# Substitutions in a minibinder against a Tsuneonella WYL domain-containing protein

The target was a WYL domain-containing protein from Tsuneonella.

Target sequence: MHNPADDTVTRIALCTLAIERRAAIKARYNGAEVELHPHQLVDRNGTPYLRAANPAKARRIDEAPALGFFHLGGLSDLTLCGHSFEPLSAESTAPARETDTVLATL

Starting binder: HFTPAQREEIRLLFERILRYMKYRADRQLRAYKRGRISLRELRRRLRGLLREFKRYVNAAGDPELAREHARRFIEYLREVLRRRGQ

Backbone model:
Amino acid sequence: MHNPADDTVTRIALCTLAIERRAAIKARYNGAEVELHPHQLVDRNGTPYLRAANPAKARRIDEAPALGFFHLGGLSDLTLCGHSFEPLSAESTAPARETDTVLATL
Amino acid sequence: HFTPAQREEIRLLFERILRYMKYRADRQLRAYKRGRISLRELRRRLRGLLREFKRYVNAAGDPELAREHARRFIEYLREVLRRRGQ
């Protein structure tokens, strides 16, 4: 394997660090480059997901400032940006499902 | 050669990888205790997690730090196996 950042385990570790630092991340998702503001990392039935905002490029069907729900397997070329972000309000961080395991959170 | 600051960043990453891999091991123990997998399958899965963990920590280029984290994960997996009978 050529780039450790392409592995899901490394993505989990990087997202965890980003959450702890309130650091923005840059990645590719569905063929597009995105900047994300990670808020929470959860495991849903053995599959990890990142809850994050994309304030610069909203998912056209969702209202900002809602958190998106990103399958970590779909985030490639993940790196931490050199800047932080302002977390969304508690309304925008509506709870994960009761059956989810929270791996990291703001 | 890593500076002290660079080595600290690698260590922090290894701690988060280790935490996640421990979580994955715990999930396998629960599957075993619920009767979903055999002891042989539990052991096979835990060995796979160890190989996977070693790939991640060895890739960073700090062999001493990698060996230390591998030892910690091996000890954790031994504890998981001890807890299977509790």
């Amino acid at each position: 394997m050529h780039n450790p950042a392409d592995d899901t385990v490394t993505r989990i570790a990087l997202c965890t660090l980003a959450i702890e630092r309130r650091a923005a991340i840059k990645a590719r998702y569905n063929g597009a480059e995105v900047e994300l503001h990670p808020h929470q990392l959860v495991d849903r039935n053995g599959t990890p997901y990142l809850r994050a905002a994309n304030p610069a490029k909203a998912r056209r069907i969702d209202e900002a400032p809602a958190l998106g729900f990103f399958h970590l397997g779909g985030l490639s070329d993940l790196t931490l940006c050199g800047h932080s972000f302002e977390p969304l309000s508690a309304e925008s961080t509506a709870p994960a499902r009761e059956t989810d395991t929270v791996l990291a959170t703001l | 050669h890593f500076t002290p600051a660079q080595r600290e960043e690698i260590r922090l990453l290894f701690e988060r990888i280790l935490r996640y891999m421990k979580y994955r091991a715990d999930r396998q123990l629960r599957a075993y205790k619920r009767g979903r997998i055999s002891l042989r399958e539990l052991r096979r899965r835990l060995r796979g997690l160890l190989r996977e963990f070693k790939r991640y920590v060895n890739a960073a280029g700090d062999p001493e730090l990698a060996r230390e984290h591998a030892r910690r994960f091996i000890e954790y997996l031994r504890e998981v196996l001890r807890r299977r009978g509790q």

No binding measurements enter this account; every structure and outcome was computed.

## 1. E9Y/Y20N

The E9Y/Y20N mutant was predicted to bind far less tightly than the baseline, the starting design. On the binder's first helix, Glu9 had formed a salt bridge with target Arg21, while Tyr20 had rested against target Val9, Ile12 and Leu103. The mutant could not be placed reliably, perhaps because small, polar asparagine covers that hydrophobic patch poorly.

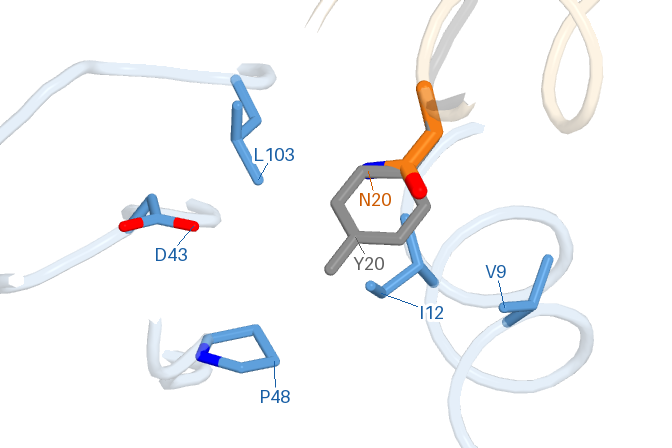
Y20N, overlaid on the baseline pose near target Val9, Ile12 and Leu103, with the old side chain gray, the new one orange and target residues blue. Only one of the repeated predictions is pictured each time, with dashes for its possible hydrogen bonds; only those that persist from model to model count as bonds in the text.

## 2. R27K/Y56F

With R27K/Y56F, the binder ranked far below the baseline in predicted affinity. Lys27 met target Gly46, which Arg27 had only grazed. On the second helix, Tyr56 had contacted target Asp7 and Val9; Phe56, lacking the hydroxyl, contacted Val9 and Ala13. Binder Arg16 and Ile17 also changed partners, so the cost may have reflected wider repacking.

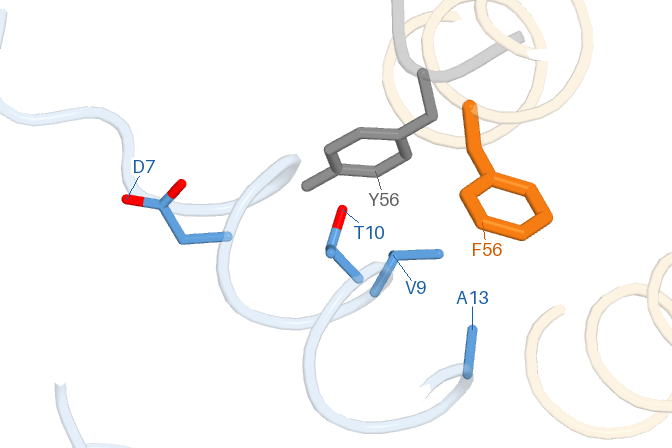
Y56F beside target Asp7, Val9, Thr10 and Ala13.

## 3. I17V/M21V

All told, I17V/M21V strengthened predicted binding and became the baseline. Both first-helix residues had leaned on target Val9. Now Val17 lay against target Ala13, and Val21 scarcely reached Val9. Binder Tyr23 gained a hydrogen bond to target Thr101, although binder Arg19 lost its salt bridge to target Glu20. Shorter side chains may have let the helix settle differently.

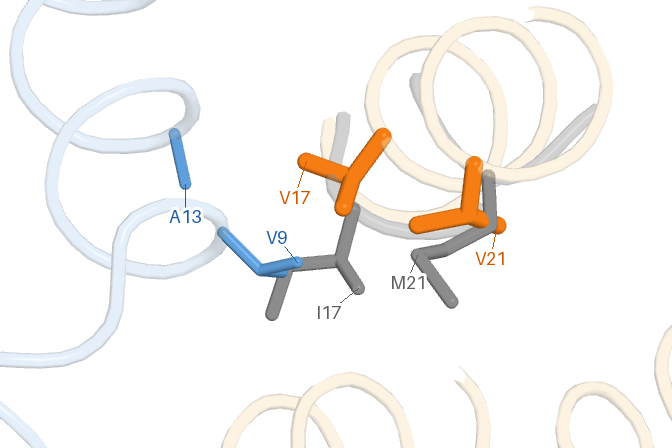
I17V/M21V beside target Val9 and Ala13.

## 4. R16L/Y23K

The R16L/Y23K mutant was expected to bind far more weakly than the baseline. Binder Arg16 had paired with target Glu20. Further along the first helix, Tyr23 had hydrogen-bonded to target Asp43 and Thr101 while lying against them and Leu103. No dependable pose emerged, plausibly because leucine cannot form a salt bridge and flexible lysine cannot mimic a flat ring.

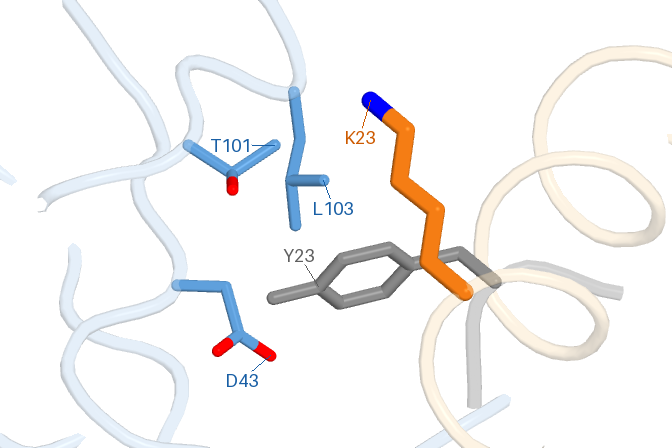
Y23K beside target Asp43, Thr101 and Leu103.

## 5. Y23L/R27S

With Y23L/R27S, modelled binding fell far below the baseline. Leu23 retained contact with target Thr101 but lost the tyrosine's hydrogen bonds and its hold on Asp43 and Leu103. Short Ser27 hardly reached the target's Asn45–Gly46 loop, where Arg27 had rested. Hydrophobicity alone apparently could not replace Tyr23, though the serine may have shared the blame.

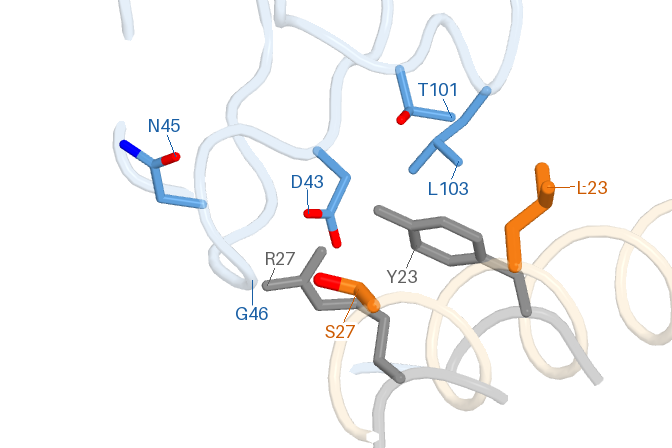
Y23L/R27S beside target Asp43, Asn45, Gly46, Thr101 and Leu103.

## 6. E9M/R55K

Overall, E9M/R55K greatly weakened computed binding. Met9 touched target Leu17 in place of the salt bridge to Arg21. On the binder's second helix, Arg55 had contacted target His2 and paired with Asp7, whereas Lys55 found no lasting partner. Lysine kept the charge but perhaps lacked the reach and geometry of arginine.

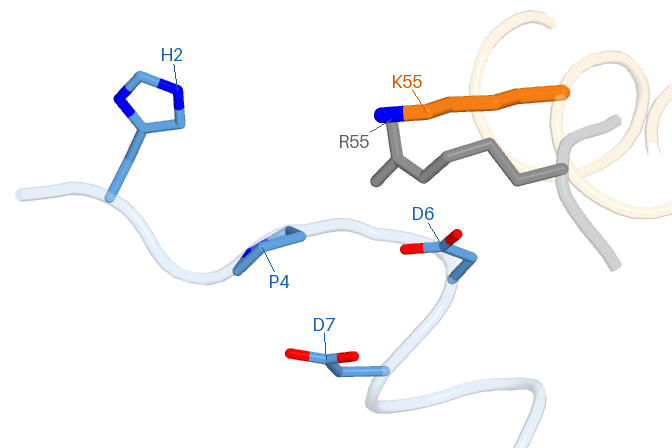
R55K beside target His2, Pro4, Asp6 and Asp7.

## 7. V21M/Y56T

The V21M/Y56T mutant was predicted to bind more tightly and became the baseline, retaining I17V. The restored Met21 again rested on target Val9. Thr56 kept the tyrosine's contact with Val9, gave up Ala13 and hydrogen-bonded to target Asp7. The pose shifted, bringing binder Leu13 against target Leu14 and Leu17. A compact hydroxyl-bearing residue may suit this spot, but neither substitution was tested alone.

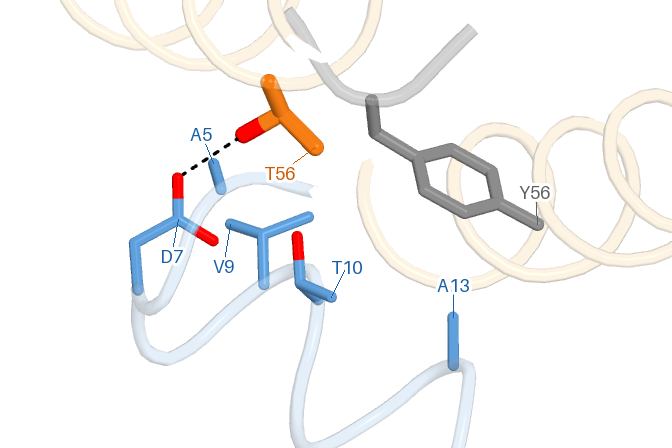
Y56T beside target Asp7, Val9 and Ala13.

## 8. E9D/Y20N

With E9D/Y20N, the binder ranked far beneath the baseline in expected affinity. Asp9 kept the charge that had paired with target Arg21, on a shorter side chain. Asn20 again removed the ring covering target Val9, Ile12 and Leu103. No trustworthy pose resulted, and the recurrence cast suspicion on Y20N.

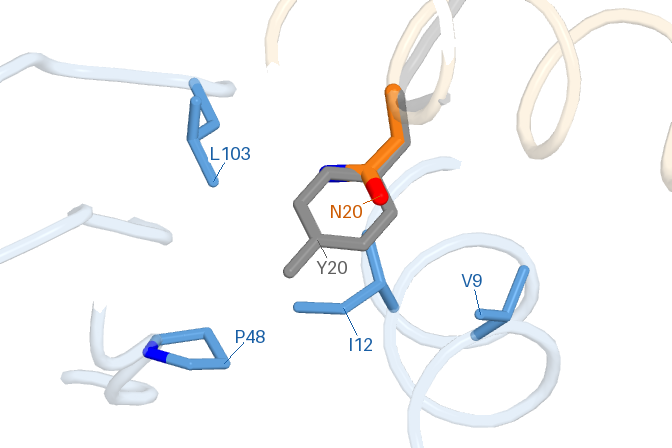
Y20N, overlaid on the baseline pose near target Val9, Ile12, Pro48 and Leu103.

## 9. R16I/R27D

On balance, R16I/R27D weakened predicted binding. Ile16 preserved the arginine's packing against target Ala13, Thr16 and Leu17, but not its salt bridge to Glu20. Asp27 lost Arg27's faint contacts and put negative charge near target Asp43. Either change in charge could have been unfavorable beside these acidic residues.

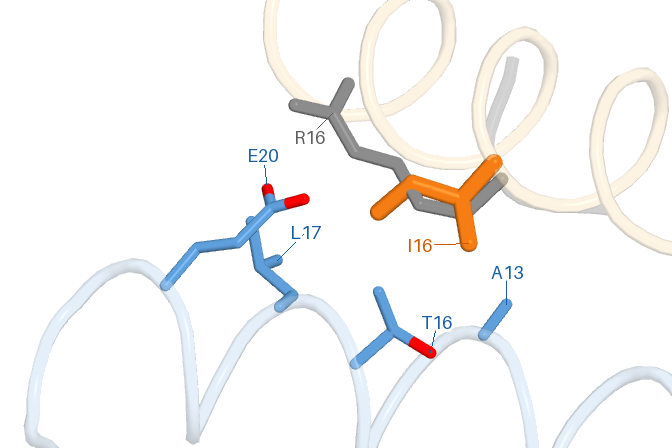
R16I beside target Ala13, Thr16, Leu17 and Glu20.

## 10. F2L/A59K

The F2L/A59K mutant was expected to bind about as well as the baseline, which was kept. Leu2, in the binder's opening loop, lost Phe2's contact with target His2. Lys59, on the second helix, touched target Ala5 just as the alanine had. Both positions seemed forgiving.

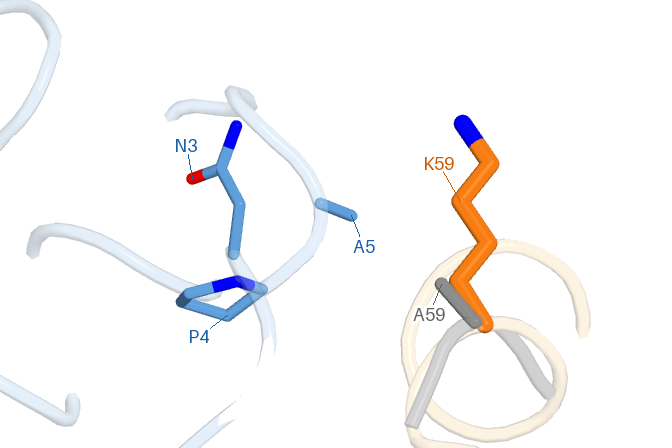
A59K beside target Asn3, Pro4 and Ala5.

## 11. Y23I/A60T

With Y23I/A60T, predicted affinity dropped far below the baseline. Ile23 only brushed target Leu103, losing Thr101 and the hydrogen bond to Asp43. Thr60, like Ala60, merely skimmed the target's N-terminal loop. The missing tyrosine was the likelier cause, since isoleucine has neither its length nor its hydroxyl.

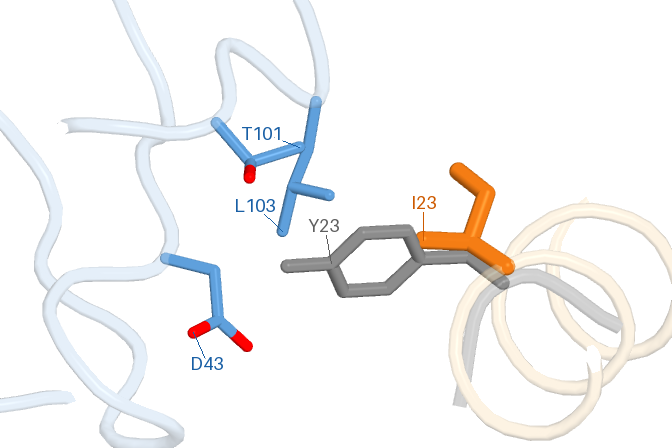
Y23I beside target Asp43, Thr101 and Leu103.

## 12. L12F/Y23N

Taken together, L12F/Y23N made modelled binding far weaker, with no credible pose. Binder Leu12 had been only loosely near target Leu17 and Arg21, whereas Tyr23 had been closely engaged. Asparagine can hydrogen-bond, but was probably too small to span target Asp43, Thr101 and Leu103.

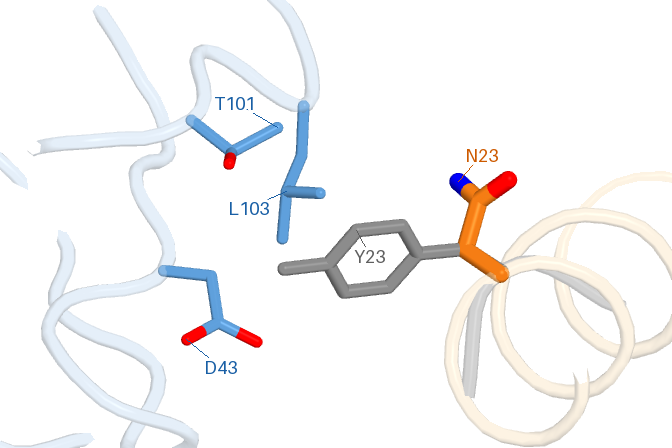
Y23N, overlaid on the baseline pose near target Asp43, Thr101 and Leu103.

## 13. F2Y/A60P

The F2Y/A60P mutant was predicted to roughly match the baseline, which stayed. Tyr2 kept the contact with target His2 and added a hydrogen bond to its backbone. Pro60 settled against target Pro4, where Ala60 had only grazed His2. These additions brought no clear gain, perhaps because the target's terminal loop is flexible.

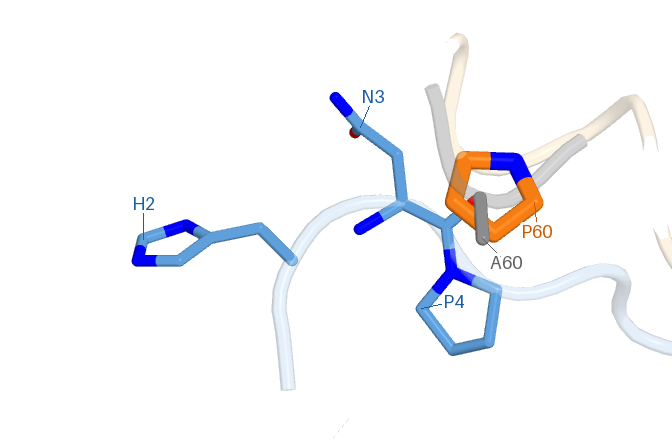
A60P beside target His2, Asn3 and Pro4.

## 14. L12Y/L13F

With L12Y/L13F, the binder ranked alongside the baseline in computed affinity and did not replace it. Tyr12 remained as peripheral as the leucine. Phe13 kept target Ala13 and Leu14 while trading Pro4 and Leu17 for Met1 and Thr10. This first-helix site apparently accepted either hydrophobic shape.

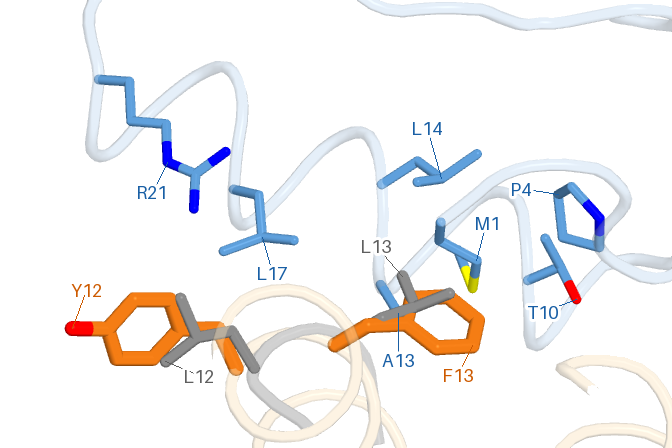
L12Y/L13F beside target Met1, Thr10, Ala13, Leu14, Leu17 and Arg21.

## 15. E9D/V17A

All told, E9D/V17A left predicted binding about the same, and the baseline stood. Asp9 touched target Met1 instead of pairing with Arg21, and Ala17 loosened the valine's contact with target Val9. The salt bridge thus looked dispensable, implicating Y20N more strongly in the earlier E9D/Y20N result.

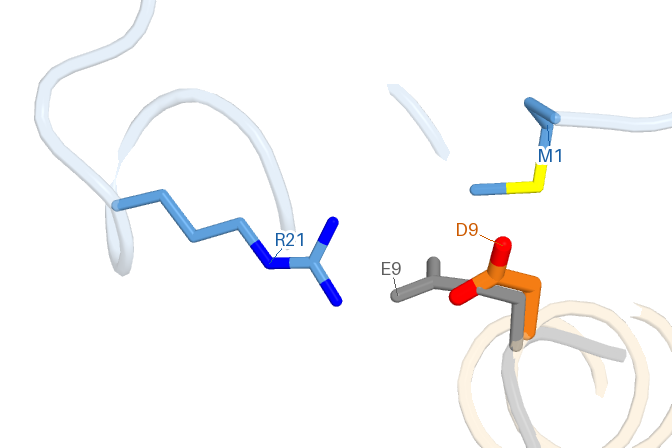
E9D beside target Met1 and Arg21.

## 16. L12E/A59S

The L12E/A59S mutant was expected to bind much like the baseline and was not carried forward. Glu12 turned a marginal contact into a salt bridge with target Arg21. Ser59 stayed against target Ala5 and hydrogen-bonded to its backbone. Competition from water may have offset both polar gains.

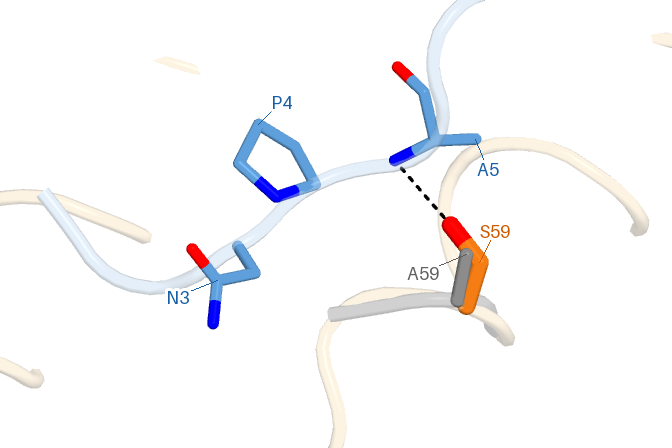
A59S beside target Asn3, Pro4 and Ala5.

## The resulting design

The best design came from mutant 7. Because position 21 had returned to methionine, it differed from the start only by I17V/Y56T. It was predicted to bind far more tightly than the start, with a confidently modelled interface.

Final binder: HFTPAQREEIRLLFERVLRYMKYRADRQLRAYKRGRISLRELRRRLRGLLREFKRTVNAAGDPELAREHARRFIEYLREVLRRRGQ

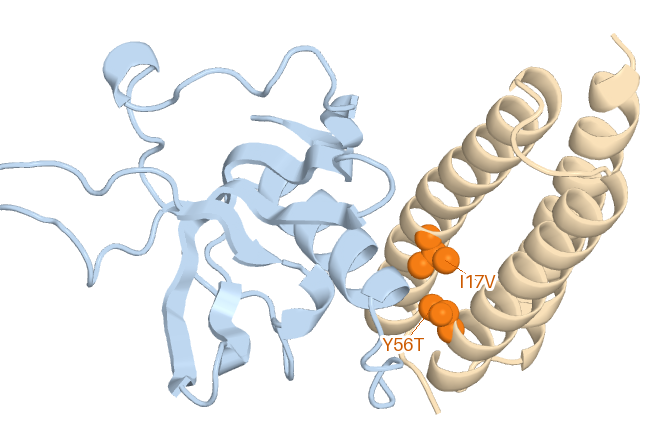
The final complex, with the target pale blue, the binder pale orange and side chains differing from the start as orange spheres.

## What this target wants

Although substitutions always came in pairs, the predictions most clearly favored two tyrosines on the binder's first helix. Tyr20 covered target Val9, Ile12 and Leu103, while Tyr23 combined packing on Thr101 and Leu103 with a hydrogen bond to Asp43. Every mutant replacing either fared far worse.

Around them, the predictions favored leucine or phenylalanine at binder position 13, a small hydrophobic residue at 17, and Met21 together with Thr56 against target Val9, the threonine also bonding to Asp7. Binder Arg16, paired with target Glu20, looked worth keeping. So, less certainly, did binder Arg27 and Arg55, whose replacements appeared only in mutants with weaker predicted binding.

Binder positions 2, 12, 59 and 60 tolerated change, but extra contacts there brought no clear benefit. The predictions argued chiefly against sacrificing the tyrosine rings or removing positive charge facing the target's acidic residues.